The target is the putative Se/S carrier protein-like domain-containing protein from Clostridium.

Target sequence: MKKSSGEYLMVFPCYSKAMLIYNKLMEKGCKVNFISTPCEITLGCSYSIRFNEENFEIVKSELKINNIKAKSVYKIVLQDNKEAYQLIKG

Starting minibinder: GPPLPPMSAEDIRELAALFREELPLSPEERRVLEEIRRMPDLSPLVENVNRAMGGLRYRPGESSQEFLRRLFDEFLRQYDRARQ

Predicted structure:
């Protein structure tokens, strides 16, 4: 049973860039989460923004406005009642 | 909301650069950020900042600059404590 269809995670290598995008999105009233990147995705310290697909275009627009590129983009799906990450762009 | 993710020493240096770029800073505030950039060991500052900033939350109606200013003010308070 799928629980989290339509959620996405964008990975950033720098805290400052993730923080800036998070702040700008929250200022616009977008519901987004700023988190450490799940260890299933990366072995090093990195930071992610998690958001629902309804906000995907707003997030892309904000990245473009601020000249920031995500390192990678994942779709969040459920596998065996556990969140899993499908690489979409990377 | 959930707490901000914890920062490494390198993250602290990057955040200091962000403050310099996004906030109108006094000459004294700029001097403090330069001191932090040049510190060989940020470990005490990192611990203090992560502890203090884990409680900071975005406020409804707050602009990005207003939130960054509150974050910076807390950052300065922790820097002052680390020096003492």
């Amino acid at each position: 049973m799928k629980k989290s269809s339509g959620e996405y995670l964008m990975v950033f290598p720098c805290y400052s860039k993730a923080m800036l995008i998070y702040n700008k999105l929250m200022e616009k009233g977008c519901k987004v989460n700023f988190i450490s990147t799940p260890c299933e995705i990366t072995l090093g310290c990195s930071y992610s923004i998690r958001f629902n697909e309804e906000n995907f275009e707003i997030v892309k627009s904000e990245l473009k406005i601020n000249n920031i590129k995500a390192k990678s983009v994942y779709k969040i799906v459920l596998q065996d009642n556990k969140e899993a990450y499908q690489l979409i762009k990377g | 909301g959930p707490p901000l993710p914890p920062m490494s020493a390198e993250d602290i240096r990057e955040l200091a650069a962000l403050f310099r770029e996004e906030l109108p800073l006094s000459p004294e505030e700029r001097r403090v950020l330069e001191e932090i950039r040049r510190m060989p060991d940020l470990s005490p500052l990192v611990e203090n900042v992560n502890r203090a900033m884990g409680g900071l939350r975005y406020r409804p109606g707050e602009s990005s600059q207003e939130f960054l200013r509150r974050l910076f003010d807390e950052f300065l308070r922790q820097y002052d404590r680390a020096r003492q």

All structures and changes in binding here are computational predictions, not measurements.

Problem: The first round makes M7Y in the binder's opening loop. What does a ring do here?

Solution: The variant underperforms the start by a wide margin in silico. M7 rests against target Y15, whereas with Y7 the model cannot place the binder reliably. A rigid ring may fit less easily than flexible methionine.

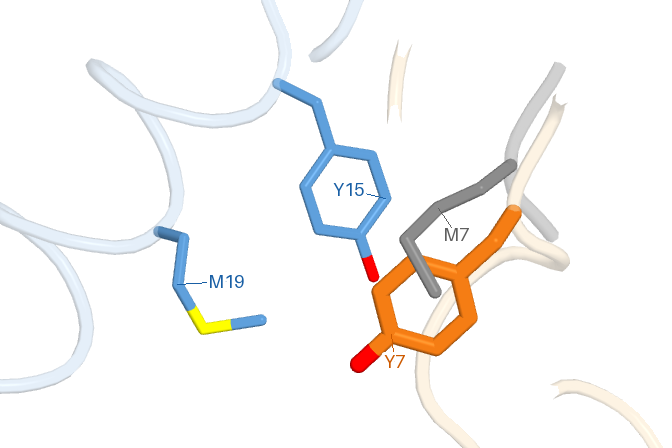
M7Y beside target Y15 and M19, with the old side chain gray, the new one orange and target residues blue. These views use one predicted model apiece and draw its polar contacts as dashes; the description keeps to bonds found in a majority of the models.

Problem: How does the binder respond to P5G, M7L, L15K and L68I together?

Solution: It underperforms badly in silico, with no dependable pose. Binder P5 ordinarily touches target Y15, F34, I35, S36 and Y47, and its backbone hydrogen-bonds to Y15. Glycine gives up proline's ring and rigidity, a plausible cost, though any of the changes could contribute.

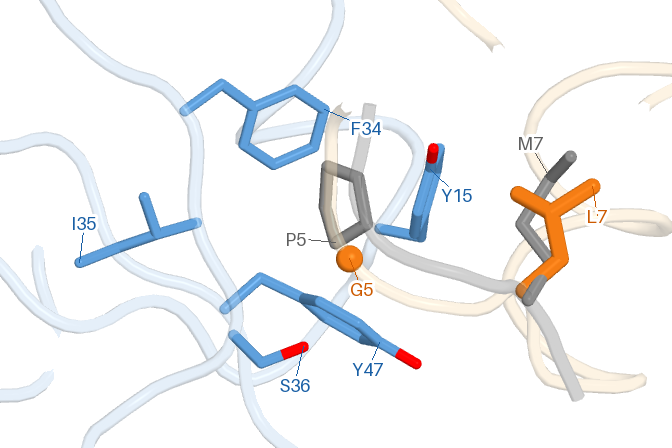
P5G and M7L overlaid on the earlier pose, near target Y15, F34, I35, S36 and Y47.

Problem: What follows from L18A, in the binder's first helix?

Solution: In silico, alanine underperforms leucine. L18 lies against target S16, M19 and L20, while A18 keeps no lasting contact, probably because it is too short. Binder P5 also loses its packing on target Y15, and binder Y58 loses target M26 and E27.

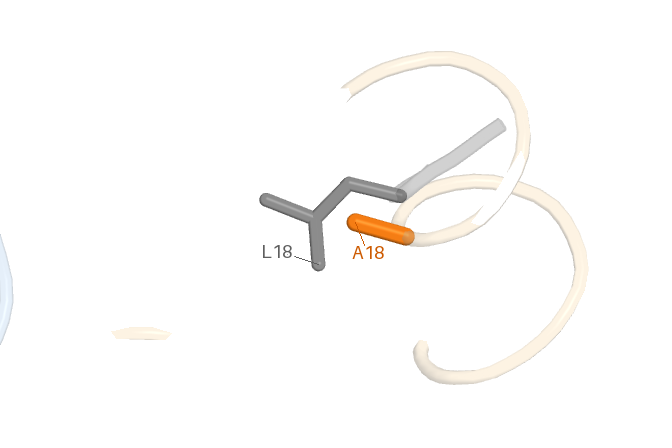
L18A, with the old binder overlaid on the new pose and no target residue close enough to draw.

Problem: What about P2V, L4E, E14R and L71F as a group?

Solution: They underperform heavily in silico, leaving the binding arrangement uncertain. Originally, binder L4 meets target F34, binder E14 meets target C14 and Y15, and binder L71 meets target M19. A charge beside F34 might be costly, as might the charge reversal at binder position 14, but this round cannot separate them.

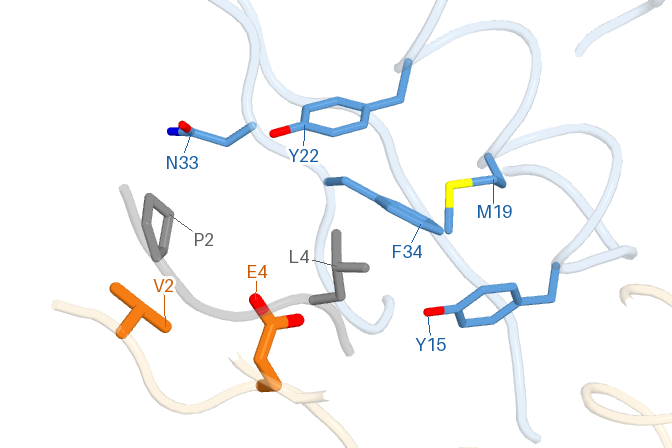
L4E and P2V overlaid on the earlier pose, near target Y15, M19, Y22, N33 and F34.

Problem: How does L18Q compare with the working design?

Solution: It underperforms in silico, and its pose is unresolved. Glutamine has the reach that alanine lacks, but its polar amide probably suits target M19 and L20 poorly. The position seems to need both size and a nonpolar character.

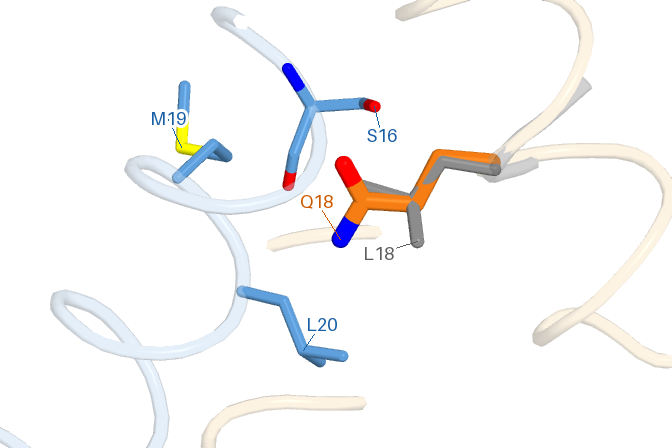
L18Q overlaid on the earlier pose, near target S16, M19 and L20.

Problem: Where does the pair L15Q and Y58K leave the binder?

Solution: It underperforms greatly in silico and cannot be positioned with confidence. Binder L15 only grazes target S16, but binder Y58, in a loop, leans on target M26 and hydrogen-bonds to the backbone of E27. Losing that ring may matter, although neither change is tested alone.

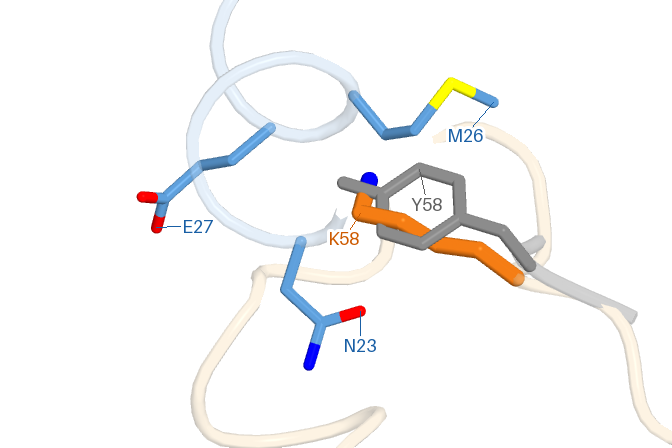
Y58K overlaid on the earlier pose, near target N23, M26 and E27.

Problem: The binder's first helix receives D11F. How does it fare?

Solution: This change underperforms sharply in silico. D11 sits against target Y15 and Y47 and hydrogen-bonds to Y47, while F11 yields no trustworthy pose. Phenylalanine is bulkier and cannot make that bond, which suggests a site for a small polar group.

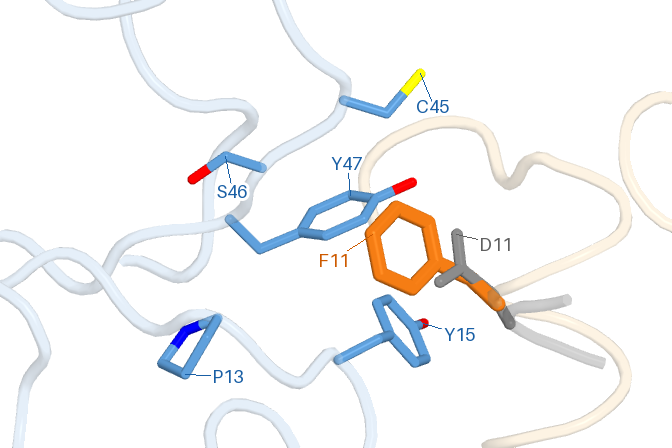
D11F with target P13, Y15, C45, S46 and Y47.

Problem: What happens with D11R, L15F, E22N and L71M?

Solution: The set underperforms by a large margin in silico, without a clear pose. Arginine puts a long, positive side chain where binder D11 accepts a hydrogen bond from target Y47. That may be a mismatch, but the accompanying changes blur the cause.

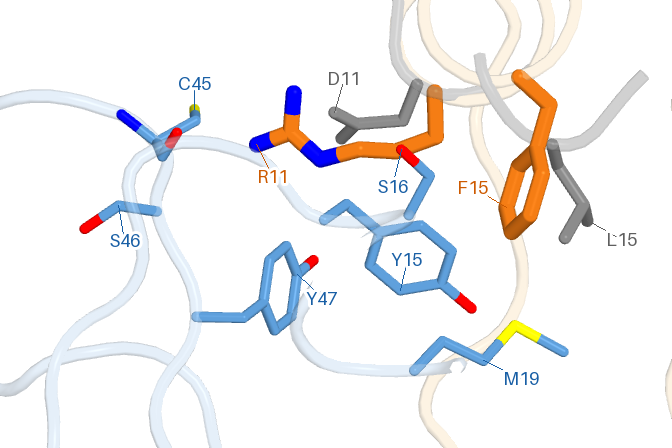
D11R and L15F with target Y15, S16, M19, C45, S46 and Y47.

Problem: How do M7L and E14R behave as a pair?

Solution: Together they underperform severely in silico, and the docking is uncertain. Binder M7 normally touches target Y15, and binder E14 hydrogen-bonds to that residue's backbone. Arginine cannot accept such a bond, though branched leucine at position 7 could also be responsible.

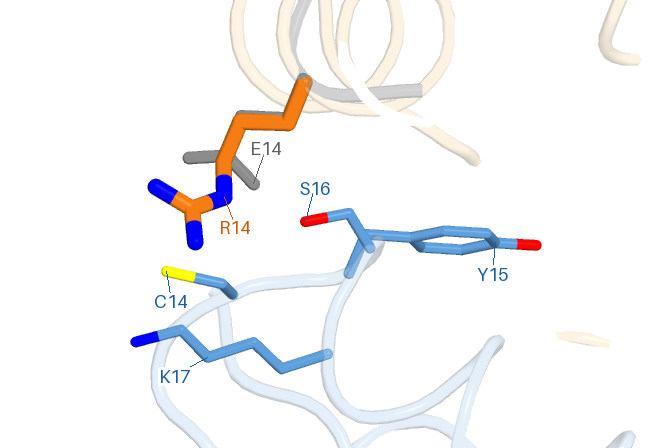
E14R overlaid on the earlier pose, near target C14, Y15, S16 and K17.

Problem: What is the effect of L4V, P5I, D11L and F67Q?

Solution: In silico, the result underperforms by far, with no convincing placement. The original binder residues 4, 5 and 11 together cover target Y15, F34 and Y47, and binder F67 meets target N23. Nonpolar replacements may not preserve the fit, and L11 cannot hydrogen-bond to target Y47, but no single cause stands out.

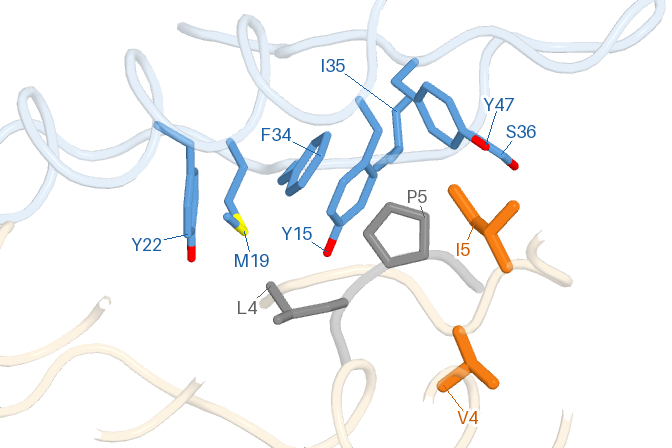
P5I and L4V with target Y15, M19, Y22, F34, I35, S36 and Y47.

Problem: And if the binder takes P2E, P5N, M7I and F67L?

Solution: It underperforms steeply in silico, and the model settles on no reliable pose. The contacts of binder P5 and M7 with target Y15 may be disturbed. Every variant lacking P5 fares poorly, though always alongside other changes, so the case for proline is indirect.

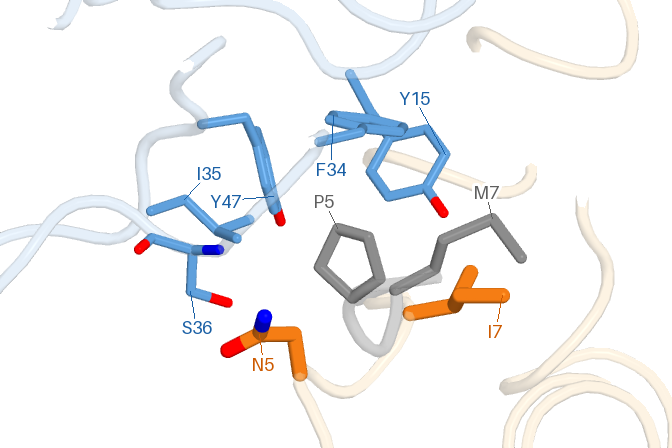
P5N and M7I overlaid on the earlier pose, near target Y15, F34, I35, S36 and Y47.

Problem: M39E puts a charge in a binder loop. What comes of it?

Solution: It outperforms the start in silico and becomes the working design. Neither M39 nor E39 holds a steady contact with the target, so the contacts do not explain the gain.

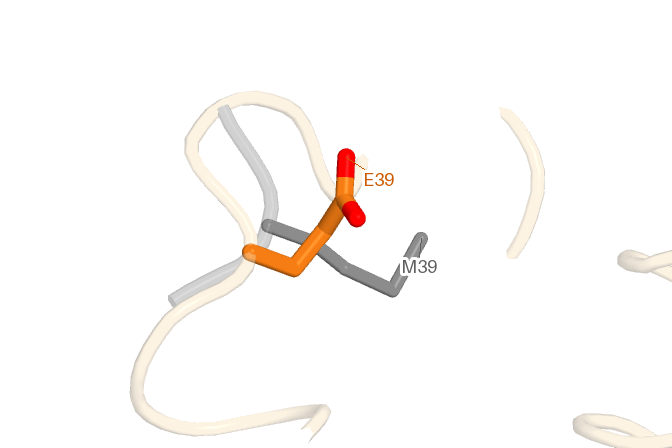
M39E, with no target residue close enough to draw.

Problem: With E39 in place, what do D11N and L15F bring?

Solution: The pair underperforms the working design in silico. Binder N11 keeps aspartate's contacts, including the hydrogen bond to target Y47, and binder F15 newly reaches target Y15, S16 and M19. Binder F67 gains target M19, but binder L4 and L18 lose it, and binder S64 stops packing against target E27. The new ring may displace its neighbors, or the lost charge may matter.

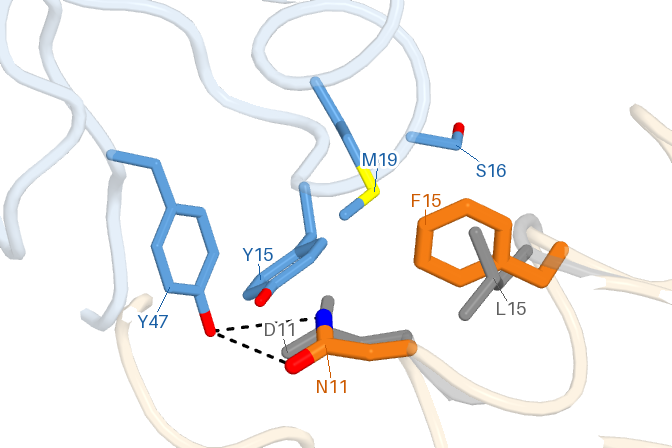
D11N and L15F with target Y15, S16, M19 and Y47.

Problem: What does E14R do by itself?

Solution: Alone, it underperforms drastically in silico. Binder E14 lies against target C14 in the working design, while R14 leaves the pose in doubt. The site appears to reject a long, positive side chain, which could account for the earlier rounds containing E14R.

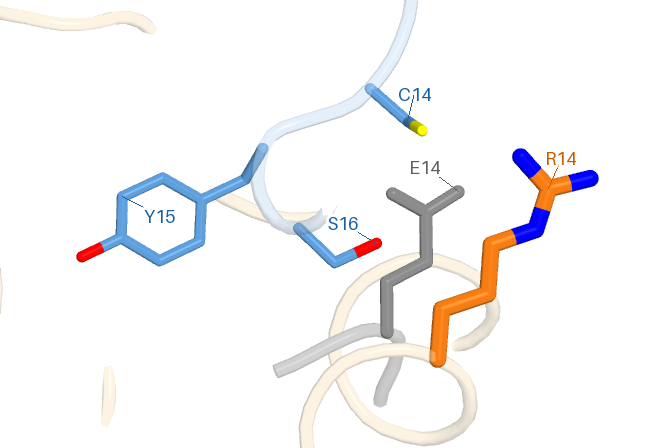
E14R with target C14, Y15 and S16.

Problem: How do L15V and L56I affect the design?

Solution: They outperform the working design in silico, and both are carried forward. Binder L15 has no steady contact here, yet the smaller V15 nestles against target Y15 and M19, while binder L4 shifts from target M19 to Y22. Binder position 56 makes no lasting contact before or after. A snugger fit from valine is plausible, though the pair shares the credit.

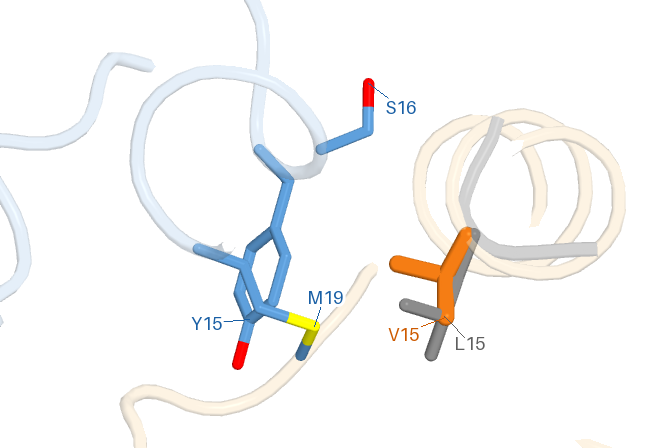
L15V with target Y15, S16 and M19.

Problem: What results from adding P3H, E14D, E21A and F67Y?

Solution: This combination outperforms the working design in silico and replaces it. Binder D14 gives up glutamate's contact with target C14 but hydrogen-bonds to the backbones of target Y15 and S16, and to the S16 side chain. The shorter acid may be better placed at the start of that target helix. Binder Y67 still meets target N23, H3 only brushes the target, and A21 makes no steady contact. No change is isolated, so the role of D14 remains an inference.

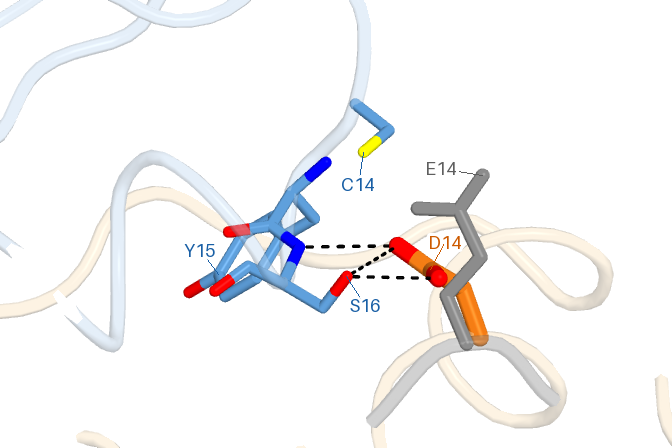
E14D with target C14, Y15 and S16.

Problem: How does M7F do in this setting?

Solution: Phenylalanine underperforms methionine in silico. Binder F7 still touches target Y15, but binder P5 loses target Y47 and binder V15 loses target M19. As with tyrosine, a ring may be hard to accommodate without moving the neighbors.

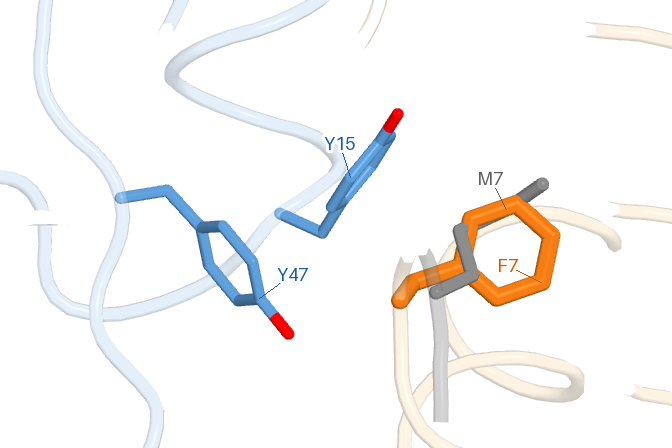
M7F with target Y15 and Y47.

Problem: What does L18M do?

Solution: It roughly matches the working design in silico, and L18 stays. Binder M18 covers the same target residues, S16, M19 and L20, although binder V15 loses target M19. Methionine seems to supply the nonpolar bulk that alanine and glutamine do not.

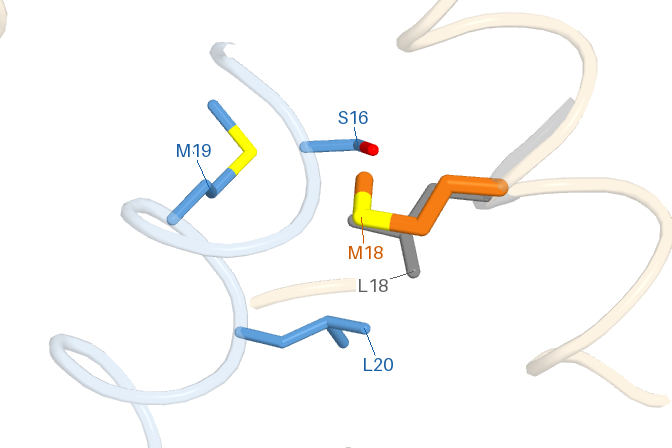
L18M with target S16, M19 and L20.

The best design overall carries P3H, E14D, L15V, E21A, M39E, L56I and F67Y. It far outperforms the start in silico, and its interface is predicted with confidence.

Final sequence: GPHLPPMSAEDIRDVAALFRAELPLSPEERRVLEEIRREPDLSPLVENVNRAMGGIRYRPGESSQEYLRRLFDEFLRQYDRARQ

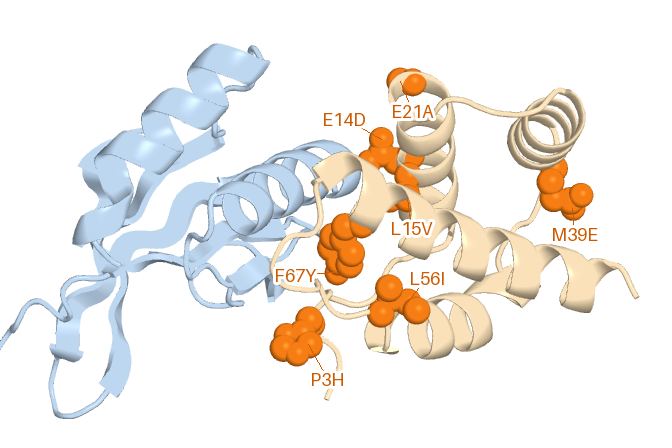
The final complex, with the target pale blue, the binder pale orange and side chains that differ from the start as orange spheres.

So what does this target want? Around target Y15, F34 and Y47, the predictions favor a binder loop with leucine at 4, proline at 5 and flexible methionine at 7, supported by aspartate at 11 hydrogen-bonding to target Y47. They favor a short acid at binder position 14 for target Y15 and S16, compact valine at 15 for target Y15 and M19, and leucine or methionine at 18 for target M19 and L20.

Further along the target helix, the modelled interface sets binder L71 against target M19, Y67 against target N23, and Y58 and S64 around target E27. These positions, like 4, 5 and 15, are either unchanged or changed only in groups, so their preferences are less certain. The predictions argue most directly against aromatic rings at binder positions 7 and 11, arginine at 14, and a tiny or polar side chain at 18.